Side-chain changes in a minibinder against a Bacteroidota DSBA-like protein

The target is a DSBA-like thioredoxin domain-containing protein from Bacteroidota, and the sequence used may represent one domain of it. Its site spans strands, helices and loops, and mixes hydrophobic side chains with polar and charged ones.

Target sequence: MKLSIFMDTFNPVNSIDSFVNYYYSLQMHFLASDLLEKGLSQQQISEAILKAMKVGKSSGIEIRKHFMPIFSQRQNEIIKDCKLSSLGYGLVVMNADANLPVVGDFQVGMLTNFLADKF

The binder is a 73-residue protein with two helices and two strands.

Starting sequence: MTEEELAESAREIREFAEEVARRMREKGYKAGASVSVTLSSGGKSNPATFNMSIDEEMFAAWNEITDEVKAEQ

Backbone model:
């Protein structure tokens, strides 16, 4: 059962920006907090998101298409979270702590596929 | 989860998100907050969304402000 309670914040300043952000959010099917279940800490996730955004800036992609900060509630605790496109999620994992098996497997797998296709 | 538990959870996350958004606006960002409550298995249910332009600088400020608000509770 899904229950959606939409509460408009006081004084939305730009309805066109809000609609565009909502539209992009419909394409974001990943949550950064899912990485907690794969062994990342909240701080590791936040640092990886920041690095992923730096990659996005340097590569010229439009950040708001791929990252949307949100708050989630887990086990009665409000946590920082981020909705992510598939590209955003991949960039986050590419920039997370390399000591984690999920990160290493992802990075090697992506690079292996890229090199096989290009060389 | 009961309807009352969902309403209380939504209120809590809304108030938190509104305070973070208020501090973001004090620093000059165009920030808003909205809350959607979705029940799902796996414990993820109450996202609050920001209506702002996102870049590295704004994300860093959001992180810092969120930590400040949380530490005051």
């Amino acid at each position: 059962m899904k229950l959606s309670i939409f509460m408009d914040t006081f004084n939305p300043v730009n309805s066109i920006d809000s609609f565009v952000n909502y539209y992009y959010s419909l394409q974001m099917h990943f949550l950064a907090s899912d990485l907690l279940e794969k062994g990342l800490s909240q701080q590791q996730i936040s640092e990886a998101i920041l690095k992923a955004m730096k990659v996005g800036k340097s590569s010229g992609i439009e950040i708001r298409k791929h990252f949307m900060p949100i708050f989630s509630q887990r086990q009665n605790e409000i946590i920082k979270d981020c909705k992510l496109s598939s590209l955003g999620y991949g960039l986050v994992v590419m920039n997370a702590d390399a000591n984690l098996p999920v990160v290493g497997d992802f990075q090697v797998g992506m690079l292996t596929n890229f090199l096989a296709d290009k060389f | 989860m009961t309807e009352e538990e969902l309403a209380e959870s939504a209120r809590e996350i809304r108030e938190f998100a509104e305070e973070v958004a208020r501090r973001m606006r004090e620093k000059g960002y165009k920030a808003g907050a909205s809350v959607s409550v979705t029940l799902s298995s796996g414990g993820k249910s109450n996202p609050a969304t920001f209506n702002m332009s996102i870049d590295e600088e704004m994300f860093a400020a959001w992180n810092e402000i969120t930590d400040e608000v949380k530490a005051e509770q």

All structures and binding outcomes here are predictions drawn from modelled interfaces, not measurements. Each mutant is made from, and compared with, the best design so far, called the parent.

The N46G/F59N mutant has sharply reduced predicted binding. In the parent, Phe59 on the binder's second helix lies against target Ile49, Leu50, Met53 and Pro69, whereas Asn59 keeps only Leu50. Binder loop position 46 makes little contact in either form. The binder also shifts, and its Ala48 loses a backbone hydrogen bond to target Phe71. A small amide probably suits the hydrophobic patch poorly, although a more flexible glycine loop may contribute.

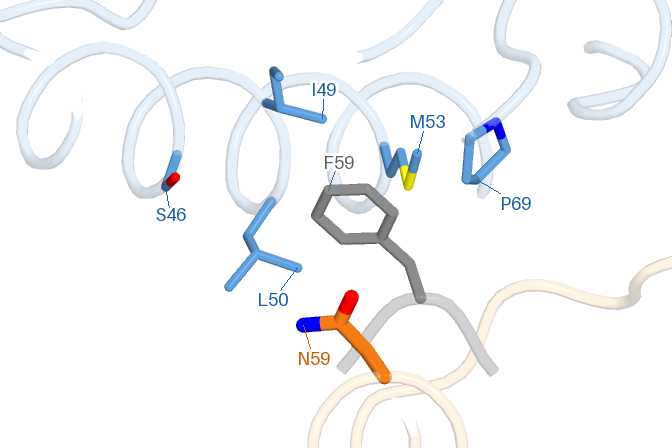
The F59N change, with the old side chain in gray, the new one in orange and target Ser46, Ile49, Leu50, Met53 and Pro69 in blue. Dashes in these pictures mark polar contacts in a single prediction; the discussion ignores those that don't recur across predictions.

With P47F/N63M, predicted binding is essentially unchanged. Binder loop residue 47 only grazes target Ile70 and Phe71, whether proline or phenylalanine. On the second helix, Met63 gives up the hydrogen bond from Asn63 to target Lys80 and instead rests against target Ser46, Leu50 and Lys80. The added packing may offset the lost polar contact, and neither change is kept.

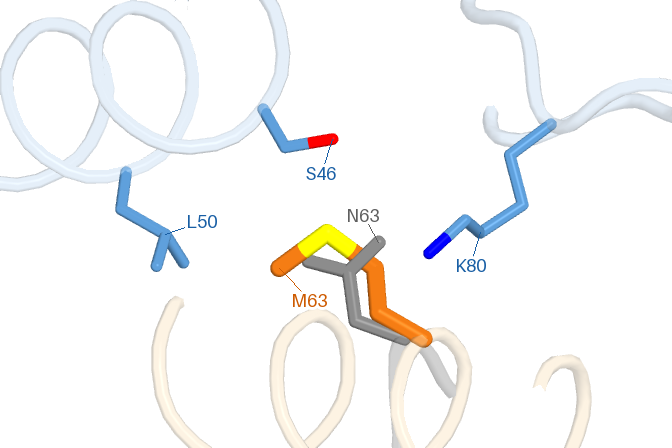
The N63M change beside target Ser46, Leu50 and Lys80.

N51M leaves predicted affinity about the same. Asn51, on the binder's second strand, lightly contacts target Ser18 and Asn21, and methionine fits more closely against both. A nonpolar side chain presumably gains little from these polar partners. The starting design remains the parent.

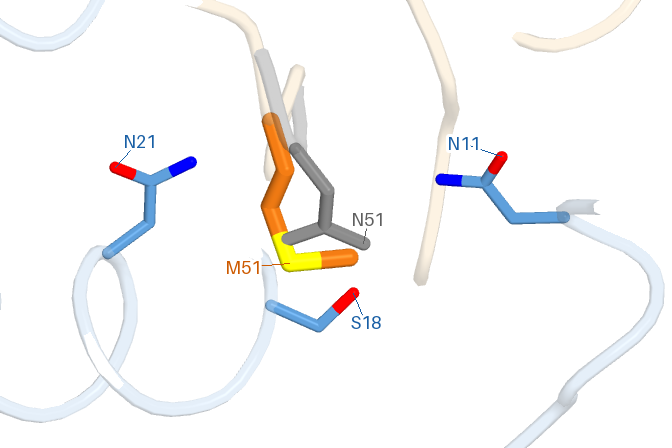
The N51M change with target Asn11, Ser18 and Asn21.

W62R makes the modelled interaction much weaker. Trp62 on the binder's second helix sits against target Pro69, Phe71 and Lys80, while the arginine mutant cannot be placed reliably, so its contacts are unknown. The likely cost is the loss of a broad aromatic surface, perhaps compounded by a positive charge near target Lys80.

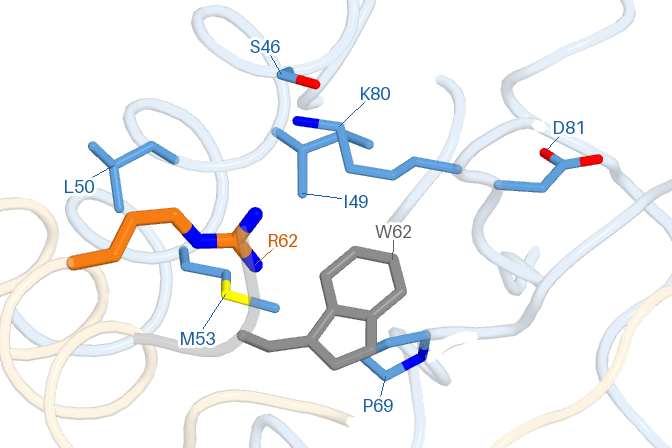
The W62R mutant laid onto the parent's pose, with target residues including Ile49, Met53, Pro69 and Lys80.

For E12D/A60I, predicted binding is about equal to the parent's. Residue 12 on the binder's first helix stays at the margin of the site, skimming target Ile78. On the second helix, Ile60 packs against target Leu50, which alanine scarcely reached. This contact brings no evident net benefit, and the pair is set aside.

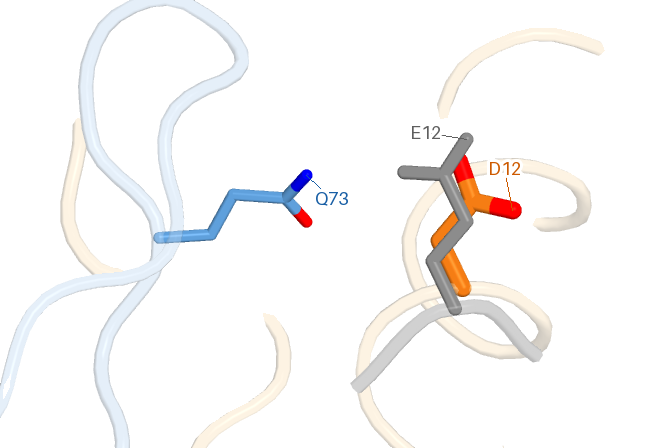
The E12D change near target Gln73.

Predicted affinity increases with S53N/N63D. In the binder loop before the second helix, Ser53 only brushes target Asp17, but Asn53 forms a hydrogen bond to target Arg64. Asp63 replaces a neutral hydrogen bond to target Lys80 with a salt bridge and also hydrogen-bonds to target Ser46. Aspartate is nearly the size of asparagine, so it adds a complementary charge with little change in shape. Either change could account for the gain, and both pass into the new parent.

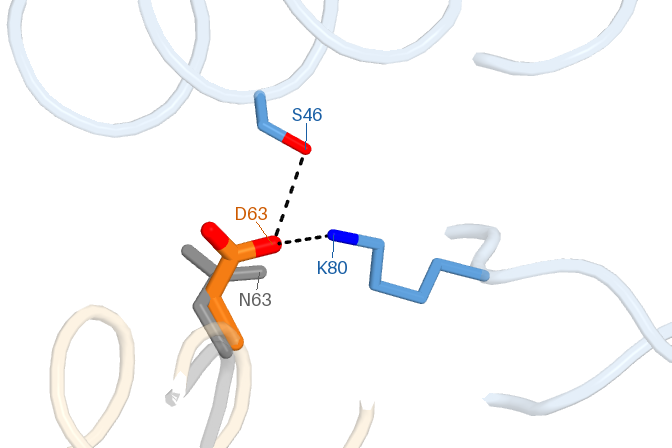
The N63D change with target Ser46 and Lys80.

K70L improves predicted binding. Near the end of the binder's second helix, Lys70 forms a salt bridge with target Glu77 and a hydrogen bond to the backbone of target Ile78, while Leu70 merely grazes Ile78. Elsewhere, binder Lys30 and Asn53 gain packing against target Pro12 and Asp17, respectively, but the first strand loses backbone hydrogen bonds. The contacts do not readily explain the improvement. This mutant becomes the parent.

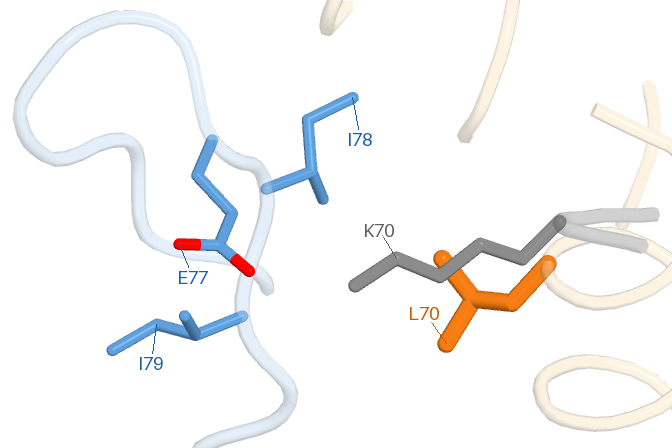
The K70L change alongside target Glu77, Ile78 and Ile79.

D63E/D67E causes a large decrease in predicted affinity. Both second-helix residues keep their salt bridges to target Lys80, and residue 63 still hydrogen-bonds to target Ser46. Among the more distant differences, binder Ile13 loses its packing against target Gln73 and Ile78. Since charge is conserved, the longer, more flexible glutamates may fit less well around the lysine, but the local contacts do not reveal the cause or which change matters more.

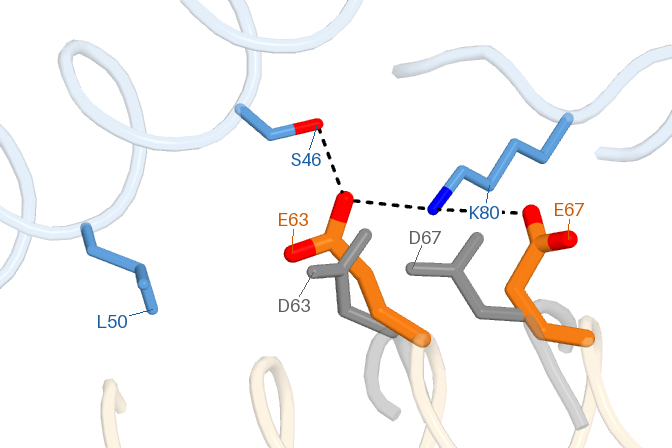
The D63E and D67E changes with target Ser46, Leu50 and Lys80.

In the S45Q/D63Q mutant, the modelled interaction gets weaker. Binder Gln63 retains the hydrogen bond to target Ser46 and lies against target Lys80, but a neutral amide cannot form the salt bridge. Binder loop residue 45 trades a faint contact with target Gln73 for one with target Leu31. Loss of the charge is a plausible explanation, though the two changes are not separated.

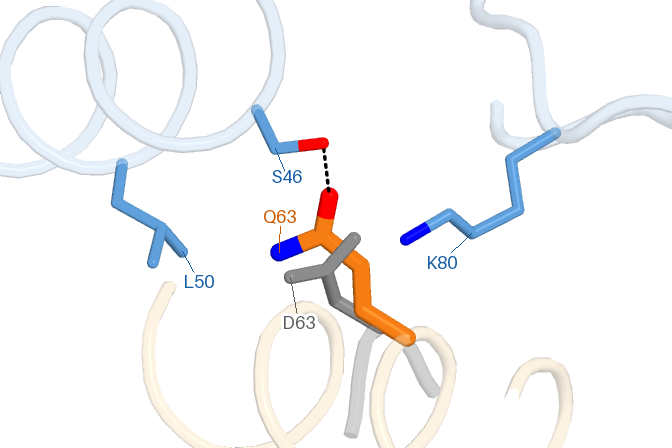
The D63Q change next to target Ser46, Leu50 and Lys80.

I13L/L70F has no appreciable effect on predicted binding. On the binder's first helix, Leu13 keeps the contacts that isoleucine made with target Phe71 and Ile78 but loses Gln73. Binder Phe70 reaches target Phe71 and Ile79, where leucine made little contact, while binder Phe16 comes away from target Phe71. Gains and losses may cancel, and the parent keeps Ile13 and Leu70.

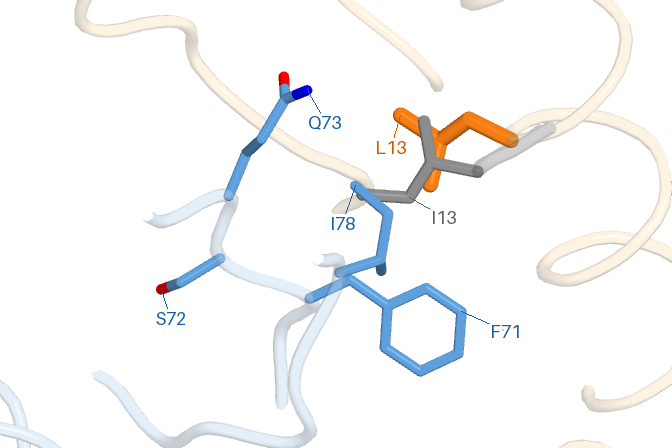
The I13L change with target Phe71, Ser72, Gln73 and Ile78.

Predicted binding is greatly reduced by S40T/F59I. Binder loop residue 40 loses a marginal contact with target Met1. Binder Ile59 still meets target Leu50, Met53 and Pro69, but no longer reaches Ile49. Hydrophobic character alone thus seems insufficient here, and a shorter, beta-branched side chain may fill the patch less well than a ring. An effect of Thr40 cannot be excluded.

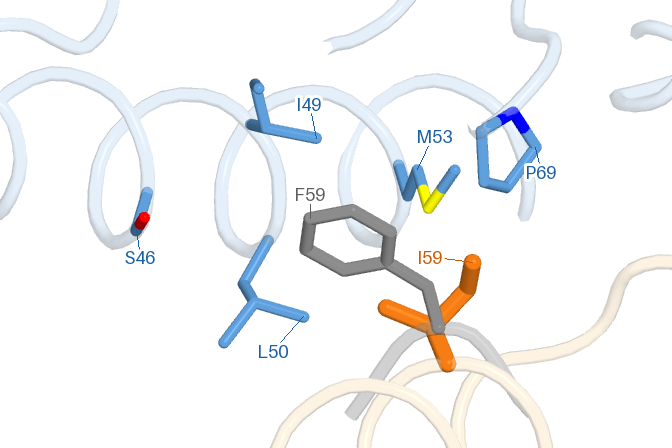
The F59I change among target Ser46, Ile49, Leu50, Met53 and Pro69.

With A17I/L39Y, the modelled interaction becomes far weaker. Residue 17 on the binder's first helix contacts target Phe71 in both forms. In the loop after the first strand, Leu39 skims target Met1, Lys2 and Leu3, whereas Tyr39 lies against target Gln73. Binder Ile13 and Ala48 both lose their packing against target Phe71, suggesting that added bulk at one or both positions disturbs the fit around that ring.

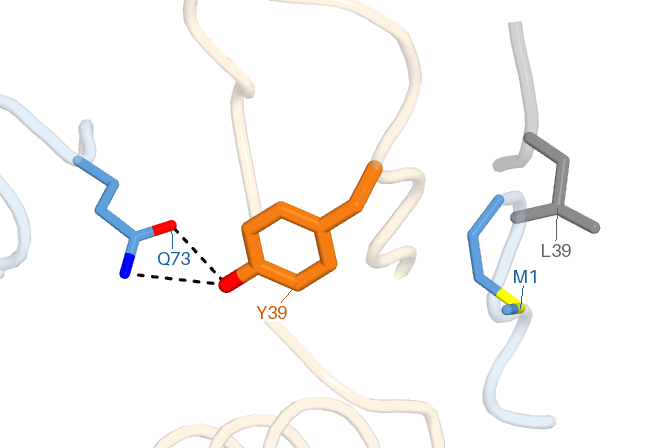
The L39Y change with target Met1 and Gln73, the parent binder laid onto the mutant's pose.

L39Q/M52R decreases predicted affinity steeply. Binder loop residue Met52 packs against target Pro69 and has a backbone hydrogen bond to target Asn21. Arg52 loses both and lies against target Asp17, and the binder shifts on the site. Binder Gln39, like leucine, makes only slight contact with the target's N terminus. The charged arginine may draw its loop out of place, although the loss of a hydrophobic residue at 39 could also matter.

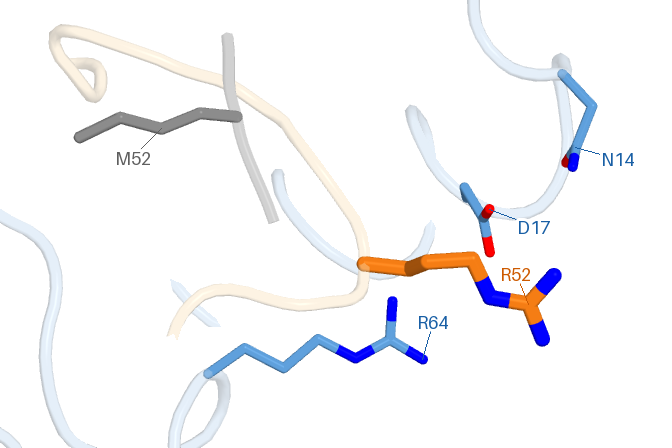
The M52R change with target Asn14, Asp17 and Arg64, the parent binder laid onto the mutant's pose.

The M52S/F59V mutant shows reduced predicted binding. Binder Ser52 preserves the backbone hydrogen bond to target Asn21 but not the packing against Pro69. Binder Val59 contacts target Met53 and Pro69 and loses Ile49 and Leu50. Both changes remove nonpolar surface, which probably underlies the decline. Backbone hydrogen bonds regained along the binder's first strand may explain why the loss is smaller than in the mutant carrying Ile59.

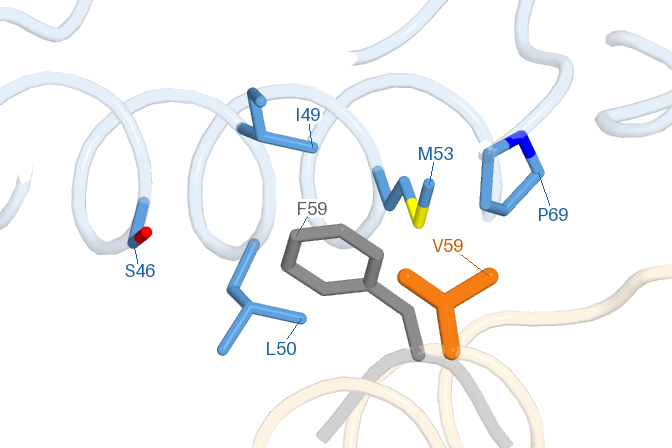
The F59V change with target Ser46, Ile49, Leu50, Met53 and Pro69.

T49A weakens the modelled interaction. Thr49 on the binder's second strand rests against target Met68, while alanine only brushes target Met68, Pro69 and Ile70. Threonine probably contributes both through this packing and through its greater preference for strand geometry. The parent is retained.

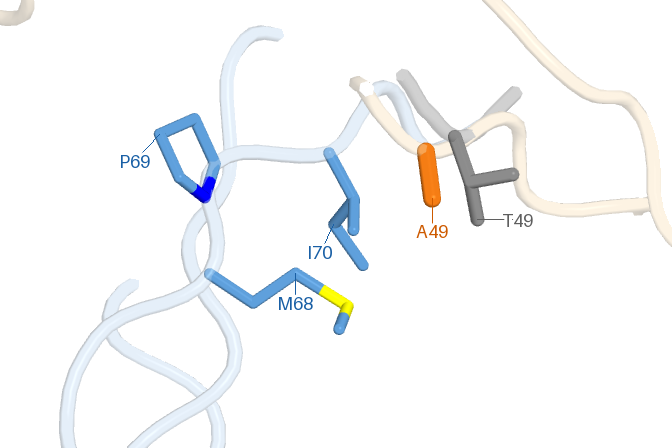
The T49A change opposite target Met68, Pro69 and Ile70.

With F16A/S36E, the modelled interaction gets stronger. On the binder's first helix, Ala16 still touches target Phe71 but lacks the contact that phenylalanine made with Ile78. On the first strand, Glu36 packs against target Phe6, whereas serine only grazed Ile5. Binder Glu3 gains contact with target Leu3, and binder Leu6 and Ala10 with target Ile5, while binder Ile13 leaves target Phe71 and Gln73. Removing the ring may let the helix settle differently, or the glutamate may add useful packing across the strands. Their effects are not separated, and both are kept.

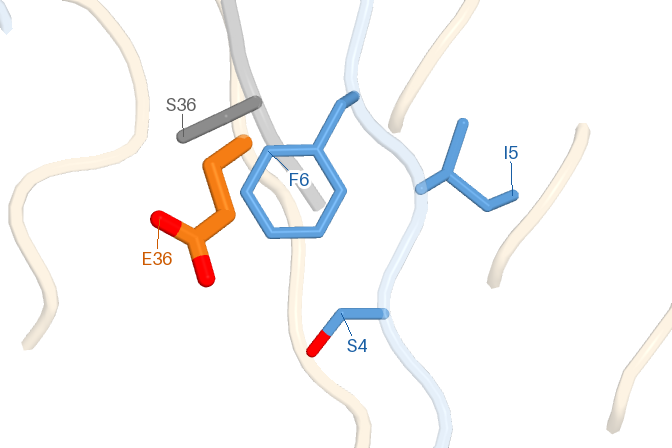
The S36E change beside target Ser4, Ile5 and Phe6.

The best design overall carries F16A/S36E/S53N/N63D/K70L. Its predicted binding is greatly improved over the start, and its interface is modelled with confidence.

Final sequence: MTEEELAESAREIREAAEEVARRMREKGYKAGASVEVTLSSGGKSNPATFNMNIDEEMFAAWDEITDEVLAEQ

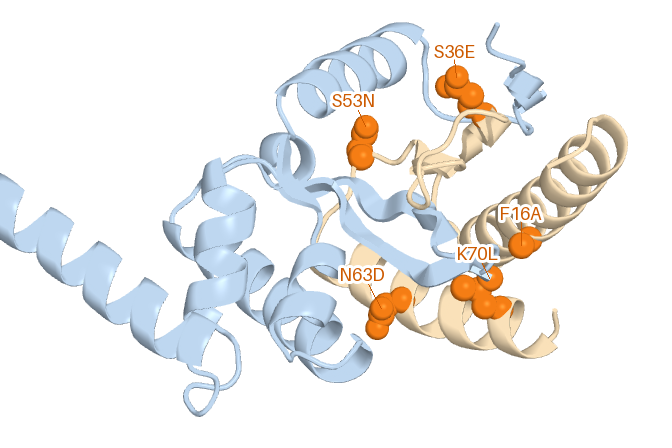
The whole final complex, with the target in pale blue, the binder in pale orange and the side chains that differ from the start as orange spheres.

The predictions favor a binder that pairs backbone to backbone with two target segments, its first strand running along target Ile5 to Thr9 and its second along target Pro69 to Phe71. The second helix supplies large aromatic side chains, with Phe59 on the patch of target Ile49, Leu50 and Met53, and Trp62 against target Pro69 and Lys80. Binder Thr49 and Met52 add packing against target Met68 and Pro69, respectively. Single changes support Trp62, Thr49 and leucine over lysine at 70, while the other preferences rest on paired changes.

Around this core, the models prefer short acidic side chains at binder positions 63 and 67 facing target Lys80, a hydrogen-bonding Asn53 near target Arg64, alanines at 16 and 17 beside target Phe71, and Glu36 against target Phe6. They argue against smaller or polar residues at binder position 59, arginine at 62, arginine or serine at 52, alanine at 49, and lengthening both aspartates. Extra hydrophobic bulk at binder positions 47, 51 and 60 appears tolerated but brings no predicted gain.